# Reshaping a minibinder for the ribosomal silencing factor RsfS

The target is bacterial ribosomal silencing factor RsfS.

Target sequence: MTPKKLARTAGNLALEKNGFDVFLLDIRKLSDMANYFVICSGSVDIHIKAIADNIIEGLKKKDVRAWHIEGYKNLQWVLLDYVSVVVHIFQPQIRSYYSLEKLWGDAPLEKLG

Starting binder: SETRREYERKYRRLKRKMRETWRRIHELFRQLVRLNPEGPGDEDSREEMRKLRKELKQLVRELRRLRKELQKVEKKLRKQ

This is the structural model for those sequences.
């Protein structure tokens, strides 16, 4: 699975569980190691859990496993590290505070939903 | 030529610096995600969060600066 296809799959899995403001950020010009961020929101902790679980299980069915998972205990900001793709799942106020999609300047940004 | 070799060395140096900067940025993401202020009174975690966010912004600015430098070197190498 290519990095771009992985990122789109993760984003679509977030949409399946009503993740919102789902963006694909292309960081290939800034990093050789990670190619894309997937940035999305869940409203509350149980919603973020549903989004994260669907991404993890959906990619696992395609034989793709996260290298590292962070934030799963607290469900305010969950980071799923798939090496070439990093998924960020935020509660909205935390997303606004960090504004990751704005940090990178002119890196291409695509809204999936 | 000597000039081309100089630009090739600069290209490699910039790529190395960008990789190092990226690794620190990614580590900061993991640190920030792990920080979970336990309530209004957890000022130590909030202060650390503010410090790490400030460092994150600084590193992203540096990475973008390094990218602009790399673009200039890439342009010079294409003229060869």
């Amino acid at each position: 699975m290519t990095p771009k296809k992985l990122a789109r799959t993760a984003g679509n899995l977030a949409l399946e569980k009503n993740g919102f403001d789902v963006f694909l950020l292309d960081i290939r010009k800034l990093s050789d190691m990670a190619n894309y961020f997937v940035i999305c929101s869940g409203s509350v902790d149980i919603h973020i859990k549903a989004i994260a679980d669907n991404i993890i299980e959906g990619l696992k069915k395609k034989d793709v496993r996260a290298w590292h998972i962070e934030g799963y205990k607290n469900l305010q900001w969950v980071l799923l590290d798939y090496v070439s793709v990093v998924v960020h799942i935020f509660q909205p106020q935390i997303r606004s505070y960090y504004s990751l999609e704005k940090l990178w300047g002119d890196a291409p940004l695509e809204k999936l939903g | 030529s000597e000039t081309r070799r100089e630009y090739e060395r600069k290209y490699r140096r910039l790529k190395r610096k960008m990789r190092e900067t990226w690794r620190r940025i990614h580590e900061l993401f993991r640190q920030l995600v792990r920080l979970n202020p336990e309530g209004p009174g957890d000022e130590d975690s909030r202060e650390e969060m503010r410090k790490l966010r400030k460092e994150l912004k600084q590193l992203v600015r540096e990475l973008r600066r390094l990218r602009k430098e790399l673009q200039k070197v890439e342009k010079k190498l294409r003229k060869q």

Every structure and binding outcome here comes from computation rather than experiment.

## Leucine in place of Ile25

Ile25, on the binder's first helix, only grazes target Trp104. In terms of predicted binding, leucine here is a step backward from the starting design, which remains our reference, the best design so far.

Leucine rests against Trp104, but binder Phe29 loses that contact, and binder Leu63 parts from target Leu30. The new contact may come at its neighbors' expense.

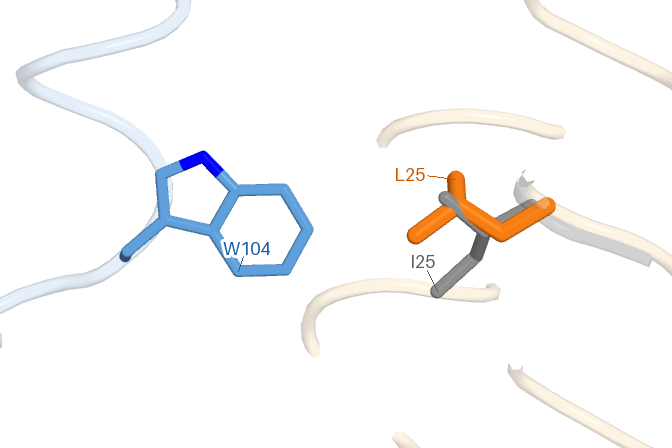
Leucine in place of Ile25 beside target Trp104, with the old side chain gray, the new one orange and the target blue. Here and below, any dashes link polar atoms that lie close in one sampled model; the text follows the consensus of the predictions, so the two can differ.

## Phenylalanine in place of Trp22

Trp22, also on the first helix, lies against target Ile27, Ser31, Met33, Ala34, Phe37 and Trp104. The binder carrying phenylalanine here is predicted to outperform the reference.

The smaller ring gives up Met33 and Trp104 and keeps the rest. It may fit this largely nonpolar patch more comfortably, despite touching less of it. This mutant becomes the reference.

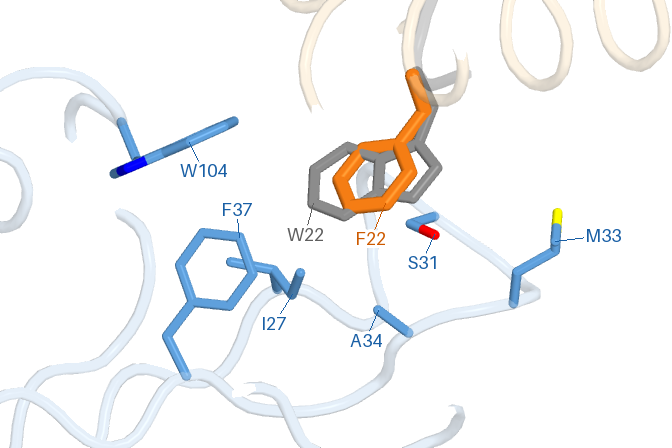
Phenylalanine in place of Trp22 among target Ile27, Ser31, Met33, Ala34, Phe37 and Trp104.

## Leucine in place of Arg30

The first helix's Arg30 leans on target His68. Following its replacement with leucine, the target is expected to be bound as well as by the reference.

Leucine touches target His68, Glu70 and Leu79. Extra nonpolar contact perhaps offsets the loss of a positive charge near Glu70. Arginine stays.

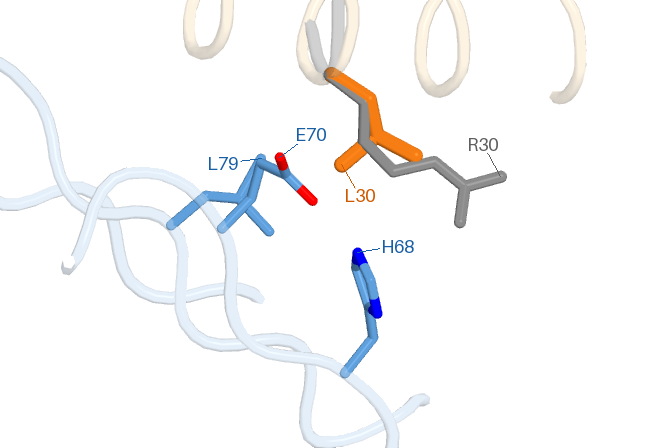
Leucine in place of Arg30, with target His68, Glu70 and Leu79.

## Leucine in place of Phe29

Binder Phe29 sits among target Phe37, Trp77, His88, Leu100 and Trp104. The leucine mutant's predicted affinity probably stays level with the reference.

Leucine keeps Phe37, Trp77 and Leu100, while binder His26 loses target Leu79. A smaller hydrophobic side chain seems adequate here, but it is not adopted.

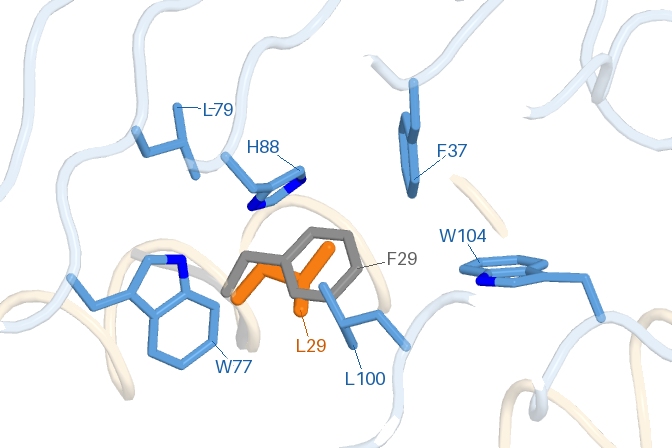
Leucine in place of Phe29, with target Phe37, Trp77, Leu79, His88, Leu100 and Trp104.

## Phenylalanine in place of Arg53

On the second helix, Arg53 lies against target Tyr97 and Tyr98 and hydrogen-bonds to the Tyr97 backbone. Relative to the reference, phenylalanine does not alter the modelled association.

The ring meets both tyrosines without the hydrogen bond, and binder Ile25 and Leu56 lose target Trp104 and Leu103, respectively. Aromatic packing may make up the difference. The reference is unchanged.

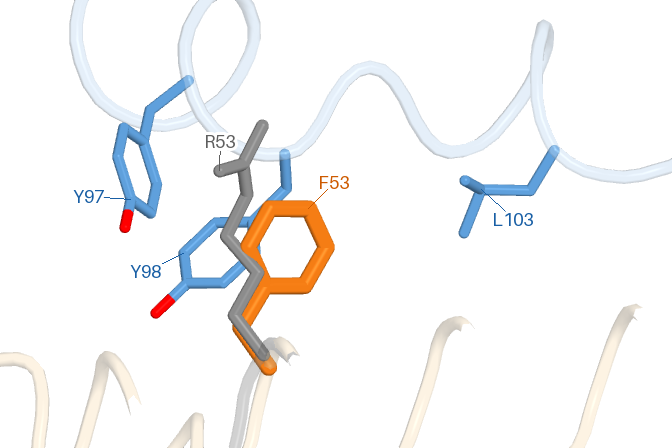
Phenylalanine in place of Arg53, with target Tyr97, Tyr98 and Leu103.

## Tyrosine in place of Leu32

Leu32, on the first helix, nestles against target Trp77 and Tyr98. For predicted binding, tyrosine is a large step backward from the reference.

It touches the same residues, while target Trp104 gains binder Phe22 and loses binder Arg64. These contacts hardly explain the drop, though a larger, polar-tipped ring may fit poorly here. Leucine stays.

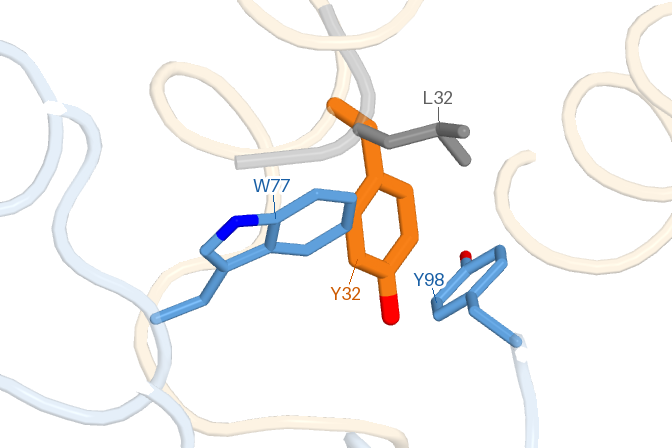
Tyrosine in place of Leu32, with target Trp77 and Tyr98.

## Isoleucine in place of Val33, glycine in place of Pro37, alanine in place of Arg50 and Arg67

On the first helix, Val33 touches target Glu70, Trp77 and Leu79, and Pro37 has no steady partner. On the second, Arg50 grazes target Tyr97, while Arg67 contacts target Lys29 and Leu30 and hydrogen-bonds to the Lys29 backbone. The binder carrying all four replacements outperforms the reference in predicted binding.

Ile33 keeps valine's partners, the Gly37 backbone hydrogen-bonds to target Asn74, and both alanines only brush the target. Binder Phe29 gains target Leu79, binder Arg30 settles against Glu70, and binder Asn36 hydrogen-bonds to target Tyr98. Removing proline may let the helix end sit better, but no single replacement can take the credit. All four carry forward as the new reference.

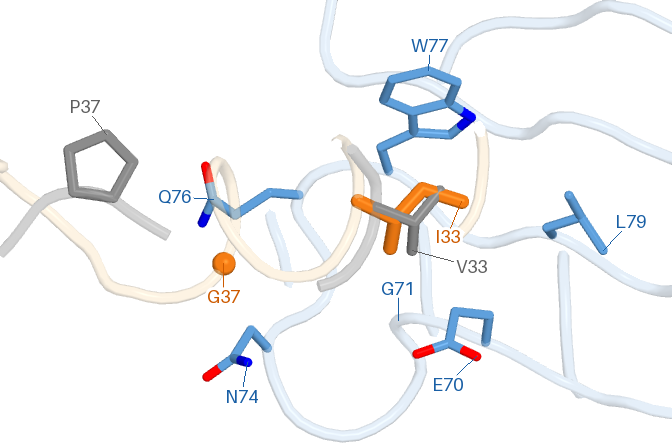
Isoleucine in place of Val33 and glycine in place of Pro37, with target Glu70, Gly71, Asn74, Gln76, Trp77 and Leu79.

## Tyrosine in place of Phe29, histidine in place of Asn36, alanine in place of Arg53, arginine in place of Lys68

Binder Phe29 occupies the patch around target Trp77, Asn36 bonds to target Tyr98, Arg53 holds target Tyr97 and Tyr98, and Lys68 has no lasting contact. This mutant's computed affinity probably stays level with the reference.

Tyr29 hydrogen-bonds to target Trp104 but loses target Phe37 and Leu79. His36 adds target Trp77 and Ile94, Ala53 touches only Tyr97, and Arg68 forms a salt bridge with target Asp106. Gains and losses may cancel, and the set is not kept.

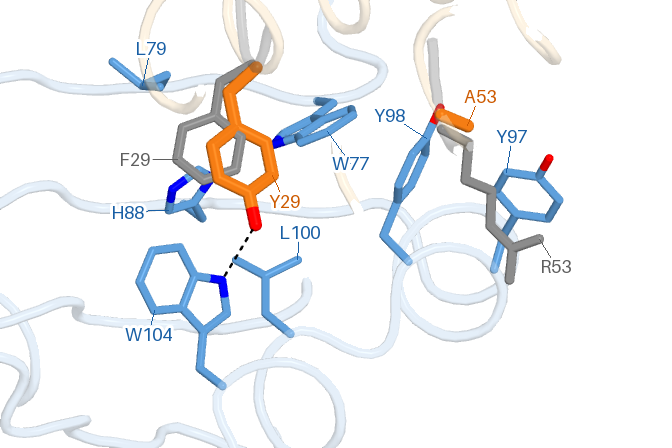
Tyrosine in place of Phe29 and alanine in place of Arg53, with target residues including Trp77, Tyr97, Tyr98 and Trp104.

## Methionine in place of Phe22, arginine in place of Ile25, alanine in place of Ile33, glutamine in place of Leu56

Binder Phe22 covers the patch around target Ile27, Ile25 skims target Trp104, Ile33 meets target Glu70, Trp77 and Leu79, and Leu56 touches target Leu103. Relative to the reference, these replacements greatly weaken the predicted association.

The mutant cannot be placed reliably on the target, so its contacts are unknown. Shrinking hydrophobic side chains while making others polar plausibly undermines the binding face. The reference stands.

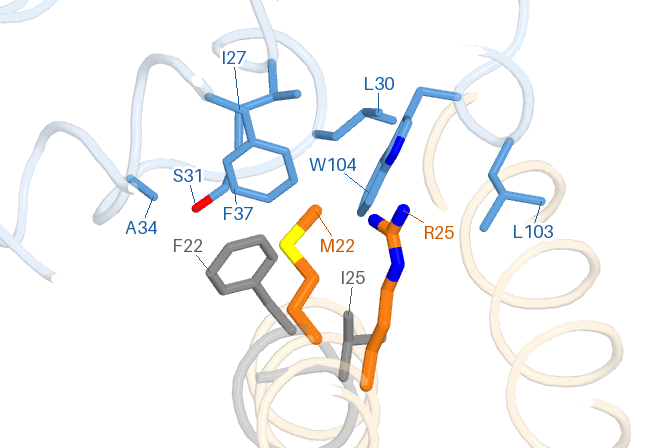
Methionine in place of Phe22 and arginine in place of Ile25, laid onto the reference's pose near target residues including Ile27, Phe37 and Trp104.

## Valine in place of Ile33, asparagine in place of Arg53, leucine in place of Val60, alanine in place of Leu63

Binder Ile33 sits by target Trp77, and Arg53 by the target's tyrosine pair. Farther along the second helix, Val60 touches target Leu103 and Trp104, and Leu63 touches target Leu30. Following these replacements, the target is expected to be bound far worse than by the reference.

Val33 and Leu60 keep their predecessors' partners, Asn53 hydrogen-bonds to target Tyr98 instead of Tyr97, and Ala63 scarcely reaches the target. Binder Phe29 and Leu56 lose target Leu79 and Leu103, respectively, and binder Arg30 loses its salt bridge to target Glu70. Looser packing may be responsible, though the individual effects cannot be separated. None is kept.

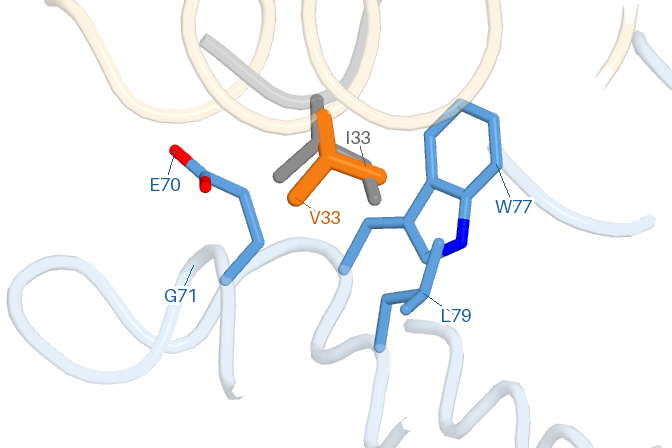
Valine in place of Ile33, with target Glu70, Gly71, Trp77 and Leu79.

## Isoleucine in place of Arg53

Binder Arg53 still rests on target Tyr97 and Tyr98, bonding to the Tyr97 backbone. In terms of modelled binding, isoleucine is a step back from the reference.

It touches both tyrosines without that bond, and binder Asn36 no longer rests on Tyr98. Phenylalanine lost the bond harmlessly in an earlier reference, so isoleucine's branched shape may be the trouble. Arginine remains.

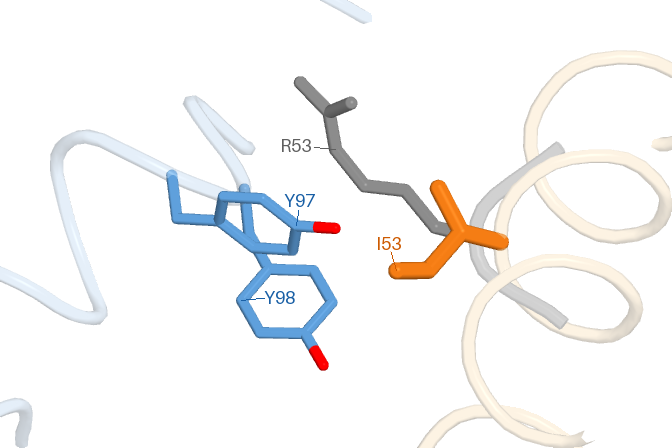
Isoleucine in place of Arg53, with target Tyr97 and Tyr98.

## Histidine in place of Asn36

Near the first helix's end, Asn36 touches and hydrogen-bonds to target Tyr98. The binder carrying histidine matches the reference in predicted binding.

Histidine keeps both interactions and adds target Trp77 and Ile94, while binder Arg30 lets go of target His68. The trade appears even, and asparagine stays.

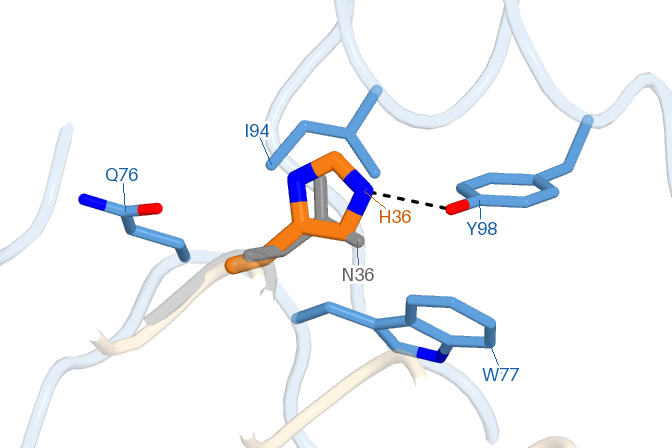
Histidine in place of Asn36, with target Gln76, Trp77, Ile94 and Tyr98.

## Isoleucine in place of Met49

Met49, on the second helix, makes only glancing contact with target Tyr98. With isoleucine there, the target is expected to be bound as well as by the reference.

Isoleucine rests on target Tyr97, but binder Arg30 again loses target His68, possibly offsetting the gain. Methionine is retained.

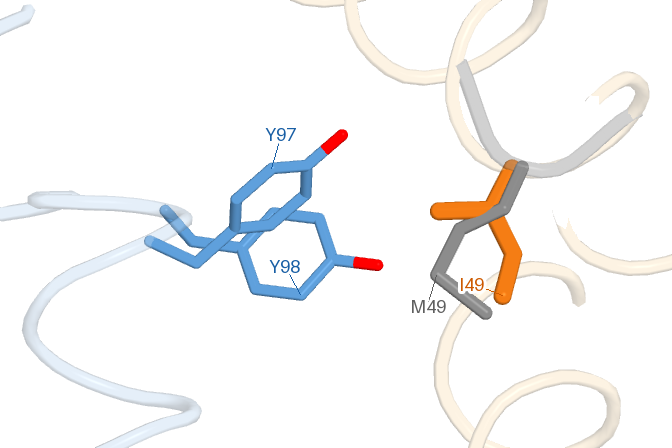
Isoleucine in place of Met49, with target Tyr97 and Tyr98.

## Methionine in place of His26, tyrosine in place of Phe29, histidine in place of Asn36, alanine in place of Arg53

The first helix's His26 touches target Leu79 and Val86 and hydrogen-bonds to target Asp81. Binder Phe29 sits by target Trp77, and binder Asn36 and Arg53 by target Tyr98. The mutant's predicted affinity probably remains level with the reference.

Met26 meets target Phe37 and Val86, Tyr29 bonds to target Trp104, His36 adds target Trp77 and Ile94, and Ala53 retains only target Tyr97. Lost polar links, including those from binder Arg30, may balance the additions. The reference holds.

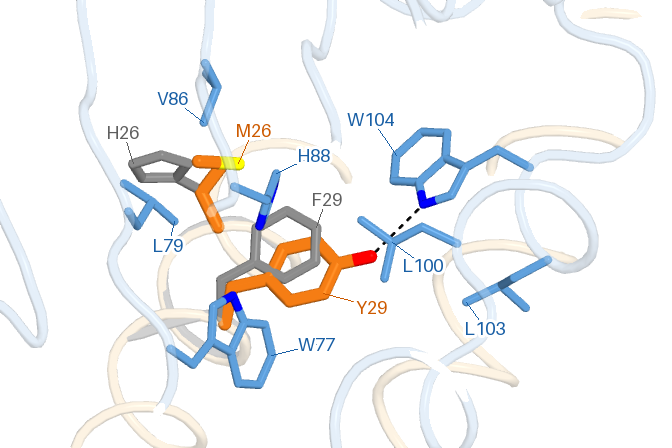
Tyrosine in place of Phe29 and methionine in place of His26, with target residues including Trp77, Val86, His88 and Trp104.

## Methionine in place of His26

Now binder His26, the partner of target Leu79, Asp81 and Val86, changes alone. Relative to the reference, methionine leaves the computed association unaltered.

It keeps only Val86. Binder Ile25 gains target Trp104, while binder Arg30 loses its polar links to target His68 and Glu70. The Asp81 bond seems dispensable, though histidine stays.

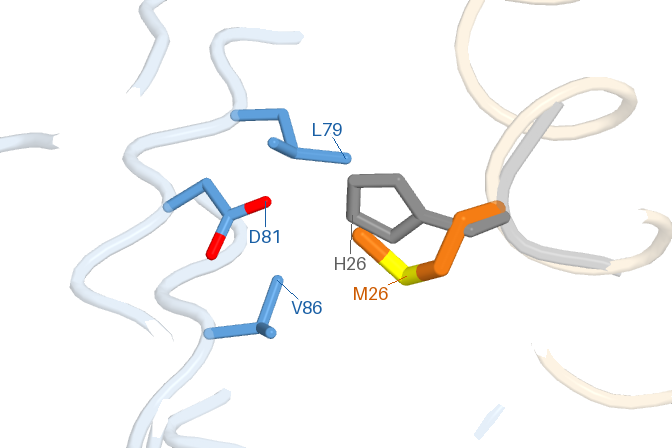
Methionine in place of His26, with target Leu79, Asp81 and Val86.

## Leucine in place of Glu8

Glu8, early in the first helix, has no steady target contact. For predicted binding, leucine is neither a gain nor a loss against the reference.

Leucine also finds no partner, which likely explains the result, although binder Arg30 loses its hydrogen bond to target His68. Glutamate stays.

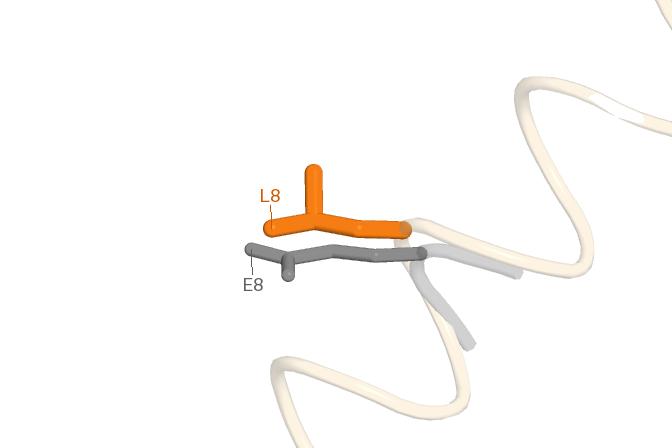
Leucine in place of Glu8, with no target residue near enough to draw.

## Glutamate in place of Met18 and Arg19, lysine in place of Arg30, tyrosine in place of Lys57

Binder Met18 touches target Leu30, Arg19 forms a salt bridge with target Asp32, Arg30 engages target His68 and Glu70, and Lys57 grazes target Leu103. The binder carrying these replacements is predicted to match the reference.

Glu18 hydrogen-bonds to target Ser31 and the Asp32 backbone, but sits near Asp32's like charge. Glu19 touches target Met33, and Lys30 keeps arginine's partners without its polar bonds. Tyr57 bonds to the backbones of target Tyr97 and Tyr98 and takes over Leu103 from binder Leu56. New hydrogen bonds may compensate for poorer charge pairing. The set is not adopted.

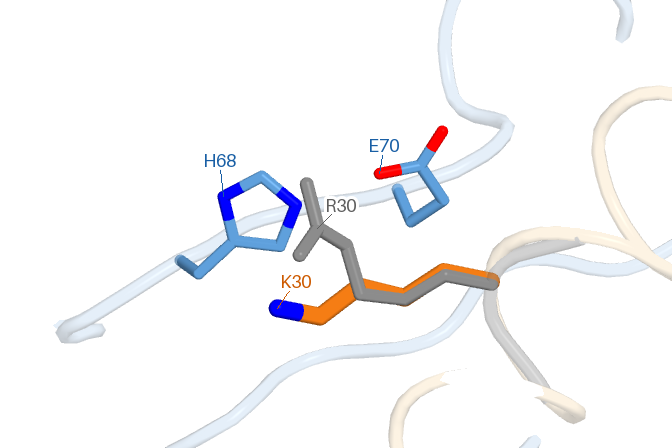
Lysine in place of Arg30, with target His68 and Glu70.

## What RsfS wants from a binder

The best design carries Phe22, Ile33, Gly37, Ala50 and Ala67. It is predicted to bind far better than the start, with a confidently modelled interface.

Final binder: SETRREYERKYRRLKRKMRETFRRIHELFRQLIRLNGEGPGDEDSREEMAKLRKELKQLVRELRRLAKELQKVEKKLRKQ

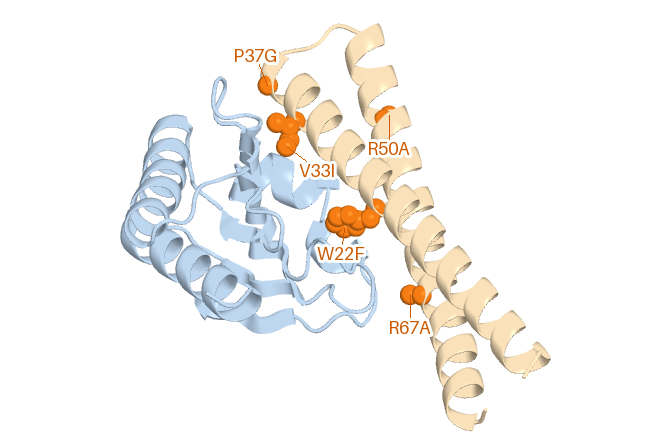
The final complex, with the target pale blue, the binder pale orange and side chains that differ from the start as orange spheres.

The predictions favor a closely fitting hydrophobic face on the binder's first helix: phenylalanine over tryptophan at 22, isoleucine over leucine at 25, phenylalanine or leucine at 29, and leucine over tyrosine at 32. Ile33 and Gly37 are favored as part of a set with the two alanines. On the second helix, Leu56, Val60 and Leu63 cover target Leu103, Trp104 and Leu30, while arginine, or perhaps phenylalanine, at 53 suits the target's tyrosines.

Around that face, binder Lys15 and Arg19 pair with target Asp32, and binder Arg30 and Arg34 with target Glu70. Polar positions 26, 30 and 36 tolerate the alternatives tried. The predictions argue against isoleucine at 53, against stripping several hydrophobic side chains at once, and against assuming that more contacts mean tighter binding.